Biochemist: What is the target, and how does the starting design sit on it?

Structural biologist: The target is an Immunity protein 35 domain-containing protein from Hyphomicrobiales, possibly just one domain of it.

Target sequence: MDVHNAAEAETIFRTKFLSTLKHDFVVLETQEHDFGWVFLYTTRRYVETKDPSTLVPGSGPVVVLRNGDVVPLTTSAPPDMAIAAFEADWRKAQGR

Starting design, a 64-residue minibinder: SDEELVKFYKENEPKLKKKYKKFGLPPPDFDNDDDIKGVLANLDYIFGKLSPKEKIEIIKKFIQ

All structures and binding effects here come from computation, not experiment. The binder's second helix lies along target loop residues L55 to S59 and reaches toward target Y46 and T75 to D80. Its first helix and the following loop meet target L21 to F25, while its third helix covers target P52 to P57.

Biochemist: Each mutation is in the binder and is judged against the reference, the best design so far. What about L25Q? That loop leucine rests on target L21, F25 and Y41.

Structural biologist: Predicted binding is far weaker, and no reliable pose emerges. A polar amide probably suits this hydrophobic patch poorly.

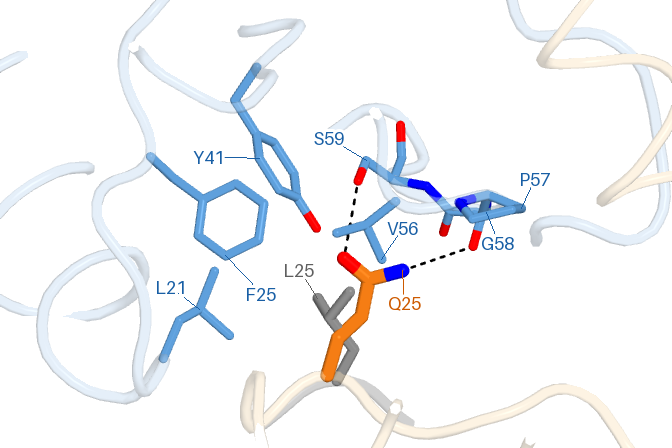
L25Q near target L21, F25 and Y41, with old side chains gray, new ones orange and target residues blue. The close-ups each come from a single predicted structure, whose polar contacts are dashed; the description keeps to bonds found in a majority of the models.

Biochemist: And F47H, where the second helix meets target Y46 and P52?

Structural biologist: It is predicted to bind better and becomes the reference. Histidine keeps both contacts and hydrogen-bonds to target Y46, while binder L50 now touches target P52. A ring that can both pack and hydrogen-bond seems to suit the tyrosine.

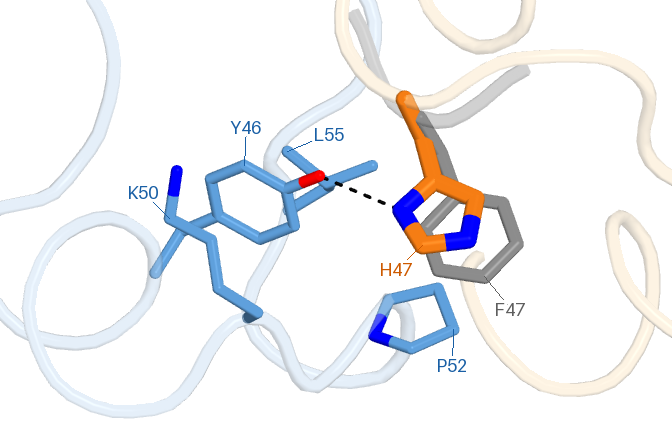
F47H with target Y46, K50, P52 and L55.

Biochemist: Take F23I, N32D and N42Q together. F23 lies against target H23, F25 and V56, N32 has no lasting contact, and N42 hydrogen-bonds to target S59.

Structural biologist: Predicted affinity increases, so all three carry forward. I23 keeps the backbone hydrogen bond to target K22 but packs only against target H23. Q42 bonds to the backbone of target G58 and touches G60 and P79, while D32 stays unengaged. Several contacts disappear, so the gain has no clear structural explanation.

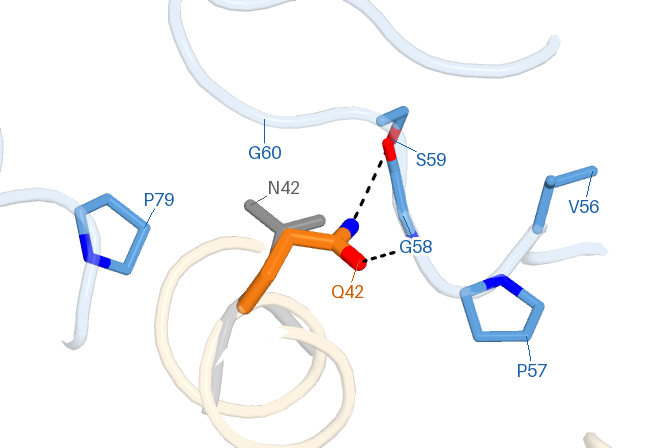
N42Q with target V56 to G60 and P79.

Biochemist: What of G24H, L40F and L50M? G24 grazes target T20 and L21, binder L40 has no steady partner, and L50 touches target P52.

Structural biologist: This set is expected to help, and it joins the reference. H24 hydrogen-bonds to the backbone of target T20 and leans on target K22. F40 remains free of the target, M50 keeps target P52, and binder I59 gains target P57. Histidine's new reach may contribute, though no mutation is tested alone.

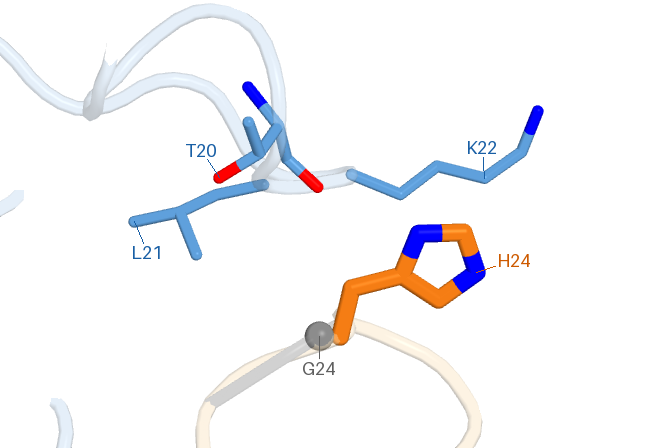
G24H with target T20, L21 and K22.

Biochemist: Consider Y20W, L43F and H47I. Y20 bonds to the backbone of target P57, L43 sits on target L55 and P57, and H47 bonds to target Y46.

Structural biologist: The variant is predicted to bind much worse. W20 keeps its bond and F43 adds target V56, but I47 packs without hydrogen-bonding. That loss, or crowding by the larger rings, could be responsible.

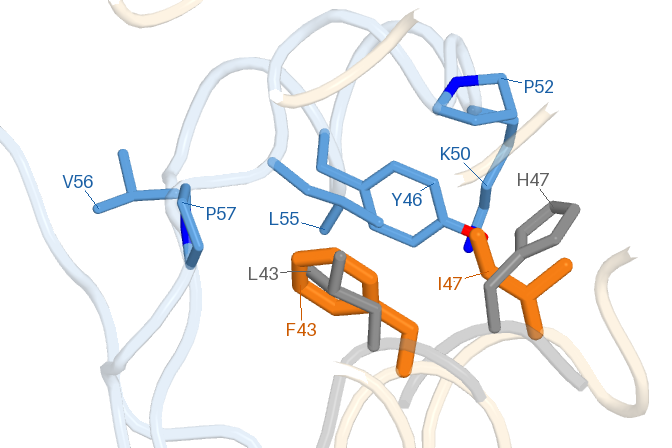
H47I and L43F with target Y46, P52 and L55 to P57.

Biochemist: How about D35S, Y45A and F62Y? D35 hydrogen-bonds to target T75 and S76, Y45 spans target L40, P79 and D80, and F62 covers target V56 and P57.

Structural biologist: Predicted affinity decreases. S35 only brushes its partners, A45 retains just target P79, and Y62 packs as before. Lost contacts may matter, but so might the added hydroxyl at 62.

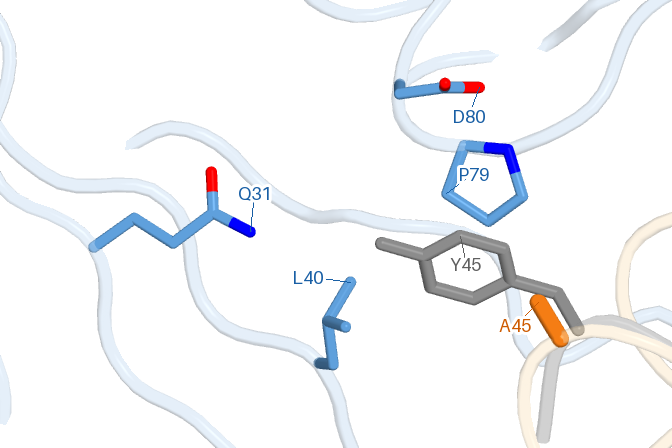
Y45A with target Q31, L40, P79 and D80.

Biochemist: Suppose D35S comes with D34S and L43W. D34 skims target T75 and S76, where D35 bonds, and L43 meets target L55 and P57.

Structural biologist: Predicted binding is much weaker. S34 stays peripheral, S35 bonds to target T75, and W43 keeps leucine's partners. However, binder H47 trades its bond with target Y46 for one with T42, suggesting that the bulky tryptophan shifts the helix.

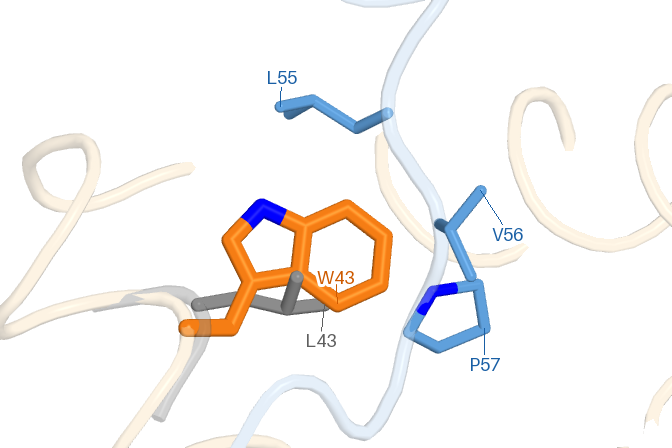
L43W with target L55, V56 and P57.

Biochemist: And L25F alone? In the reference, that leucine touches only target L21.

Structural biologist: Predicted affinity is about the same, so leucine stays. The ring spreads across target L21, F25, Y41, V56, G58 and S59, but binder H24 loses its bond to target T20. The changes may offset each other.

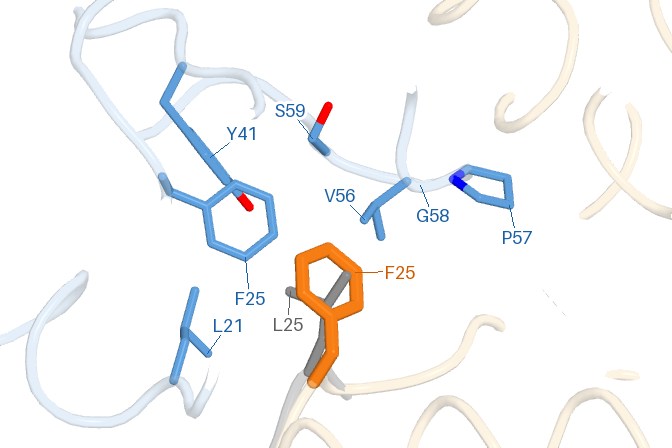
L25F with target L21, F25, Y41 and V56 to S59.

Biochemist: What do K22E, D34H and V39E do? Binder K22 and D34 hardly meet the target, whereas V39 rests on target P57 and G58.

Structural biologist: They are expected to hurt badly. E22 remains marginal and H34 has no stable contact. E39 swaps its packing for hydrogen bonds to target T75 and the G58 backbone, which may not repay the cost of burying a charge.

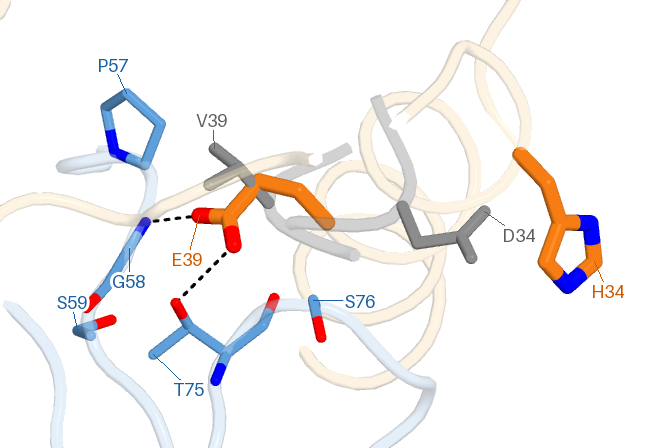
V39E and D34H with target P57 to S59, T75 and S76.

Biochemist: Now D34E, H47I and I58E. D34 is peripheral, H47 engages target Y46 and P52, and I58 lies on target P52 and L55.

Structural biologist: Predicted affinity decreases sharply. E34 changes little, and I47 touches only target L55. E58 bonds to the backbone of target S53 but leaves L55. Both losing histidine's bond and putting a charge on this nonpolar surface are plausible causes.

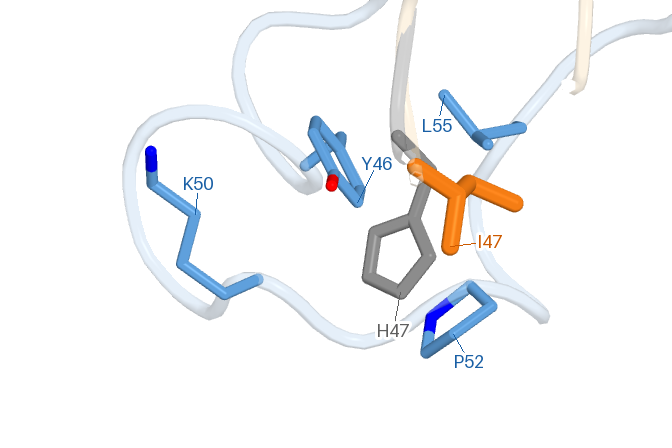
H47I with target Y46, K50, P52 and L55.

Biochemist: What about F62I by itself, replacing the ring over target V56 and P57?

Structural biologist: It is predicted to bind far worse. Isoleucine reaches only target P57, and binder I58 loses target L55. Hydrophobicity alone seems insufficient here; phenylalanine's broad face probably fits the loop better.

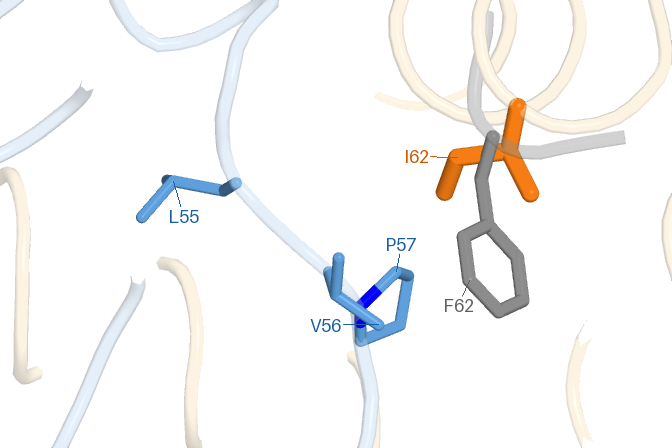
F62I with target L55, V56 and P57.

Biochemist: And L25W, at the leucine beside target L21?

Structural biologist: Predicted binding is far weaker. Tryptophan touches target L21, F25, Y41 and V56 through S59, even hydrogen-bonding to Y41. These contacts don't explain the drop, though the site may accommodate phenylalanine and nothing larger.

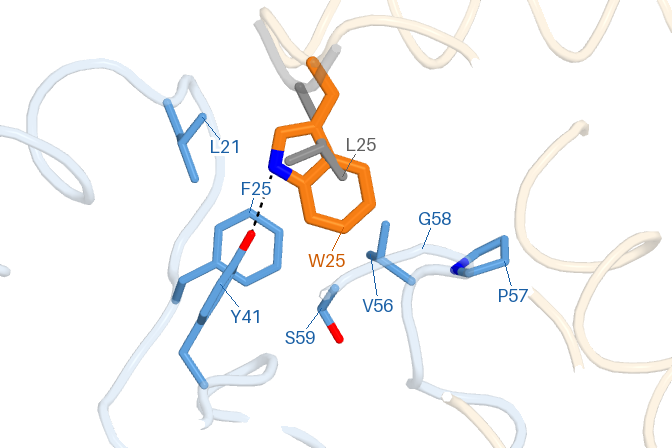
L25W with target L21, F25, Y41 and V56 to S59.

Biochemist: Take I23Y, A41F and L43V. I23 meets target K22 and H23, A41 touches target P78, and L43 covers target L55 and P57.

Structural biologist: A large decrease in affinity is predicted. Y23 adds target V56 and F41 adds target S76 and A77, but V43 loses target P57. Valine may be too short, or the new rings too bulky.

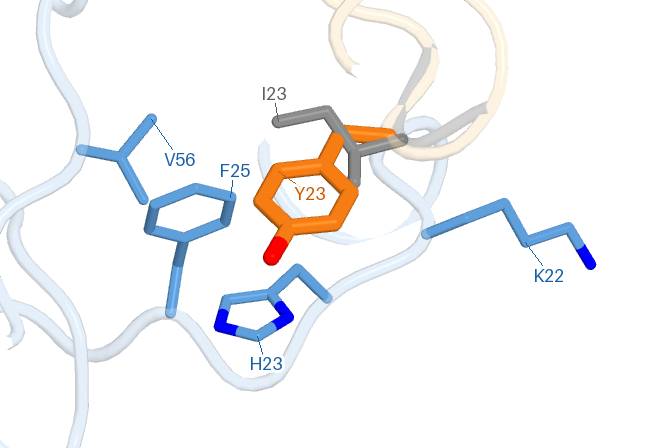
I23Y with target K22, H23, F25 and V56.

Biochemist: How do I23V, D34G and V39I fare? I23 packs against target H23, D34 grazes target T75 and S76, and V39 contacts target P57 and G58.

Structural biologist: The variant is predicted to bind worse. V23 preserves isoleucine's contacts, G34 scarcely reaches the target, and I39 loses target G58. The fit at 39 may be tight, and glycine may loosen the helix.

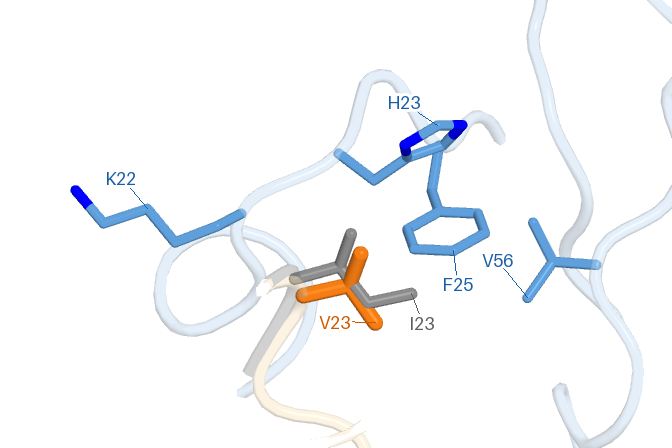
I23V with target K22, H23, F25 and V56.

Biochemist: What of K22R, H47Y and I59E? Binder K22 barely reaches target K22, H47 bonds to target Y46, and I59 touches target P57.

Structural biologist: These are expected to hurt considerably. R22 stays marginal, and Y47 packs against target Y46 and P52 without the hydrogen bond. E59 puts a charge against target P57, which is probably also unfavorable.

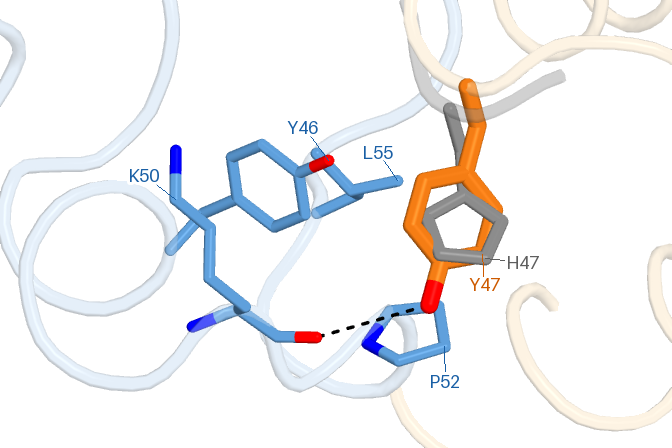
H47Y with target Y46, K50, P52 and L55.

Biochemist: Suppose H47Y comes with Q42W and F62V. Besides H47's bond to target Y46, that involves Q42 on target S59 and P79, and F62 on target V56 and P57.

Structural biologist: Predicted binding is much weaker, with no trustworthy pose from which to read contacts. Given the F62I result, losing that ring is one likely contributor.

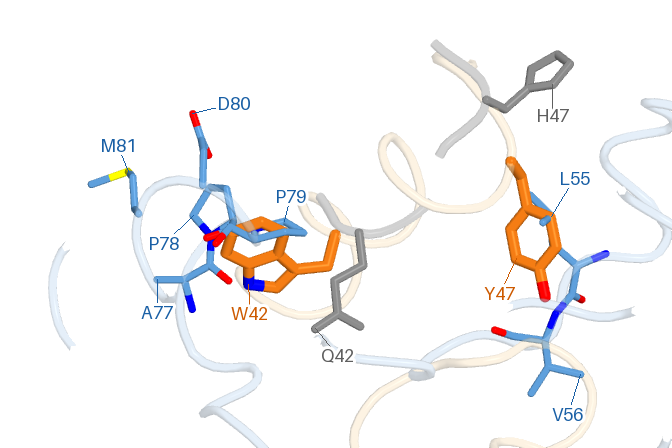
Q42W and H47Y laid onto the reference pose, with target L55, V56 and A77 to M81.

Biochemist: And Q42M, L43G and Y45L? Q42 touches target S59 and P79, L43 target L55 and P57, and Y45 target L40, P79 and D80.

Structural biologist: Predicted affinity decreases steeply. M42 reaches target L40, G60, P61 and P79, while L45 keeps only P79. G43 all but loses target L55, and it probably leaves a cavity and destabilizes the helix.

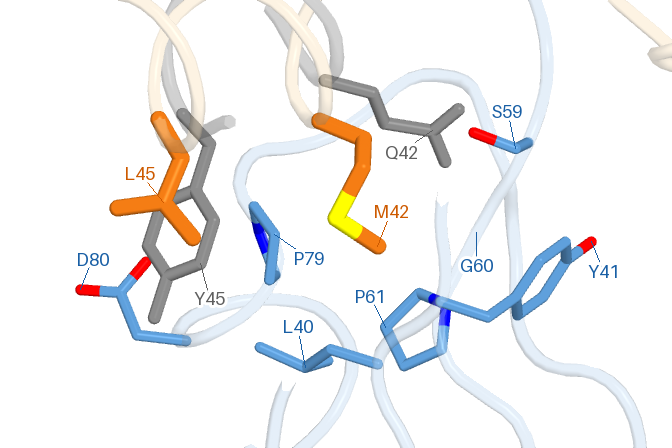
Q42M and Y45L with target L40, Y41, S59 to P61, P79 and D80.

Biochemist: Consider D35E, Y45N and K61Y. D35 bonds to target T75 and S76, Y45 spans target L40, P79 and D80, and K61 touches target S53.

Structural biologist: Predicted binding is essentially unchanged, and the reference stands. E35 bonds to target T75 through its backbone, Y61 keeps target S53, and N45 retains only target P79. The ring at 45 therefore looks dispensable, unless the other mutations compensate.

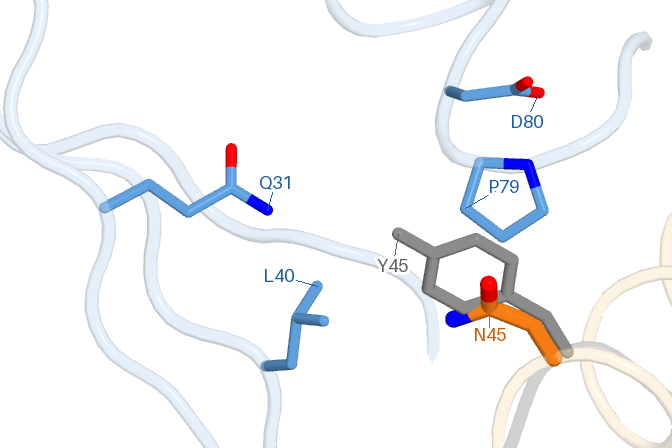
Y45N with target Q31, L40, P79 and D80.

Biochemist: What about I23M, D35T and Q42M? Those residues meet target K22 and H23, T75 and S76, and S59 and P79, respectively.

Structural biologist: The variant is predicted to bind about equally well and is not adopted. M23 adds target V56, M42 touches target L40 and P79, and T35 gives up its hydrogen bonds to rest on target T74. These positions appear fairly forgiving, which points toward L43G in the earlier Q42M variant.

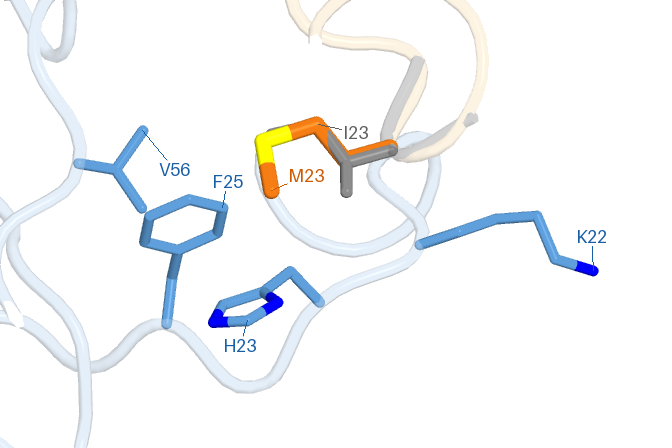
I23M with target K22, H23, F25 and V56.

Biochemist: Which design comes out best overall?

Structural biologist: The one carrying F23I, G24H, N32D, L40F, N42Q, F47H and L50M. It is predicted to bind far better than the start, with a confidently modelled interface.

Final design: SDEELVKFYKENEPKLKKKYKKIHLPPPDFDDDDDIKGVFAQLDYIHGKMSPKEKIEIIKKFIQ

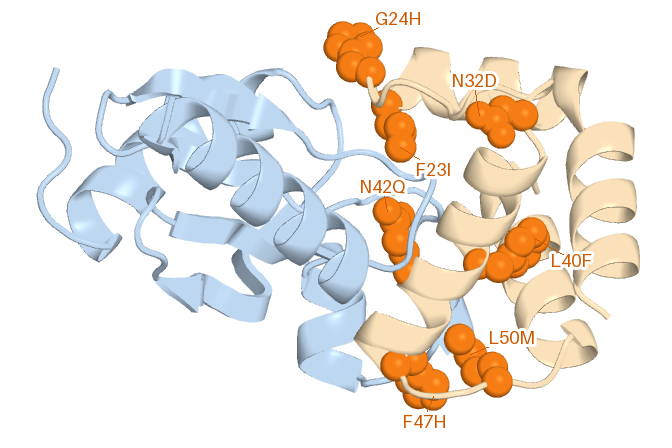
The final complex, with the target pale blue, the binder pale orange and side chains that differ from the start as orange spheres.

Biochemist: So what does this target want from a binder?

Structural biologist: The predictions favor close nonpolar packing around target P52 and L55 to G58, supplied by binder V39, L43, I58, I59 and F62, with binder Y20 bonding to the P57 backbone. They favor histidine at binder 47 to pack against and hydrogen-bond with target Y46, and leucine or phenylalanine at binder 25 beside target L21. Single mutations support the choices at 25, 47 and 62, while the rest, including binder H24 near target T20, rely on combined changes or contacts alone.

Binder positions 23, 35, 42, 45 and 61 seem to allow some variety. The predictions argue against glutamine or tryptophan at 25 and against replacing the ring at 62 with a branched side chain. More tentatively, they disfavor resizing L43, replacing H47, and placing glutamate at 39, 58 or 59.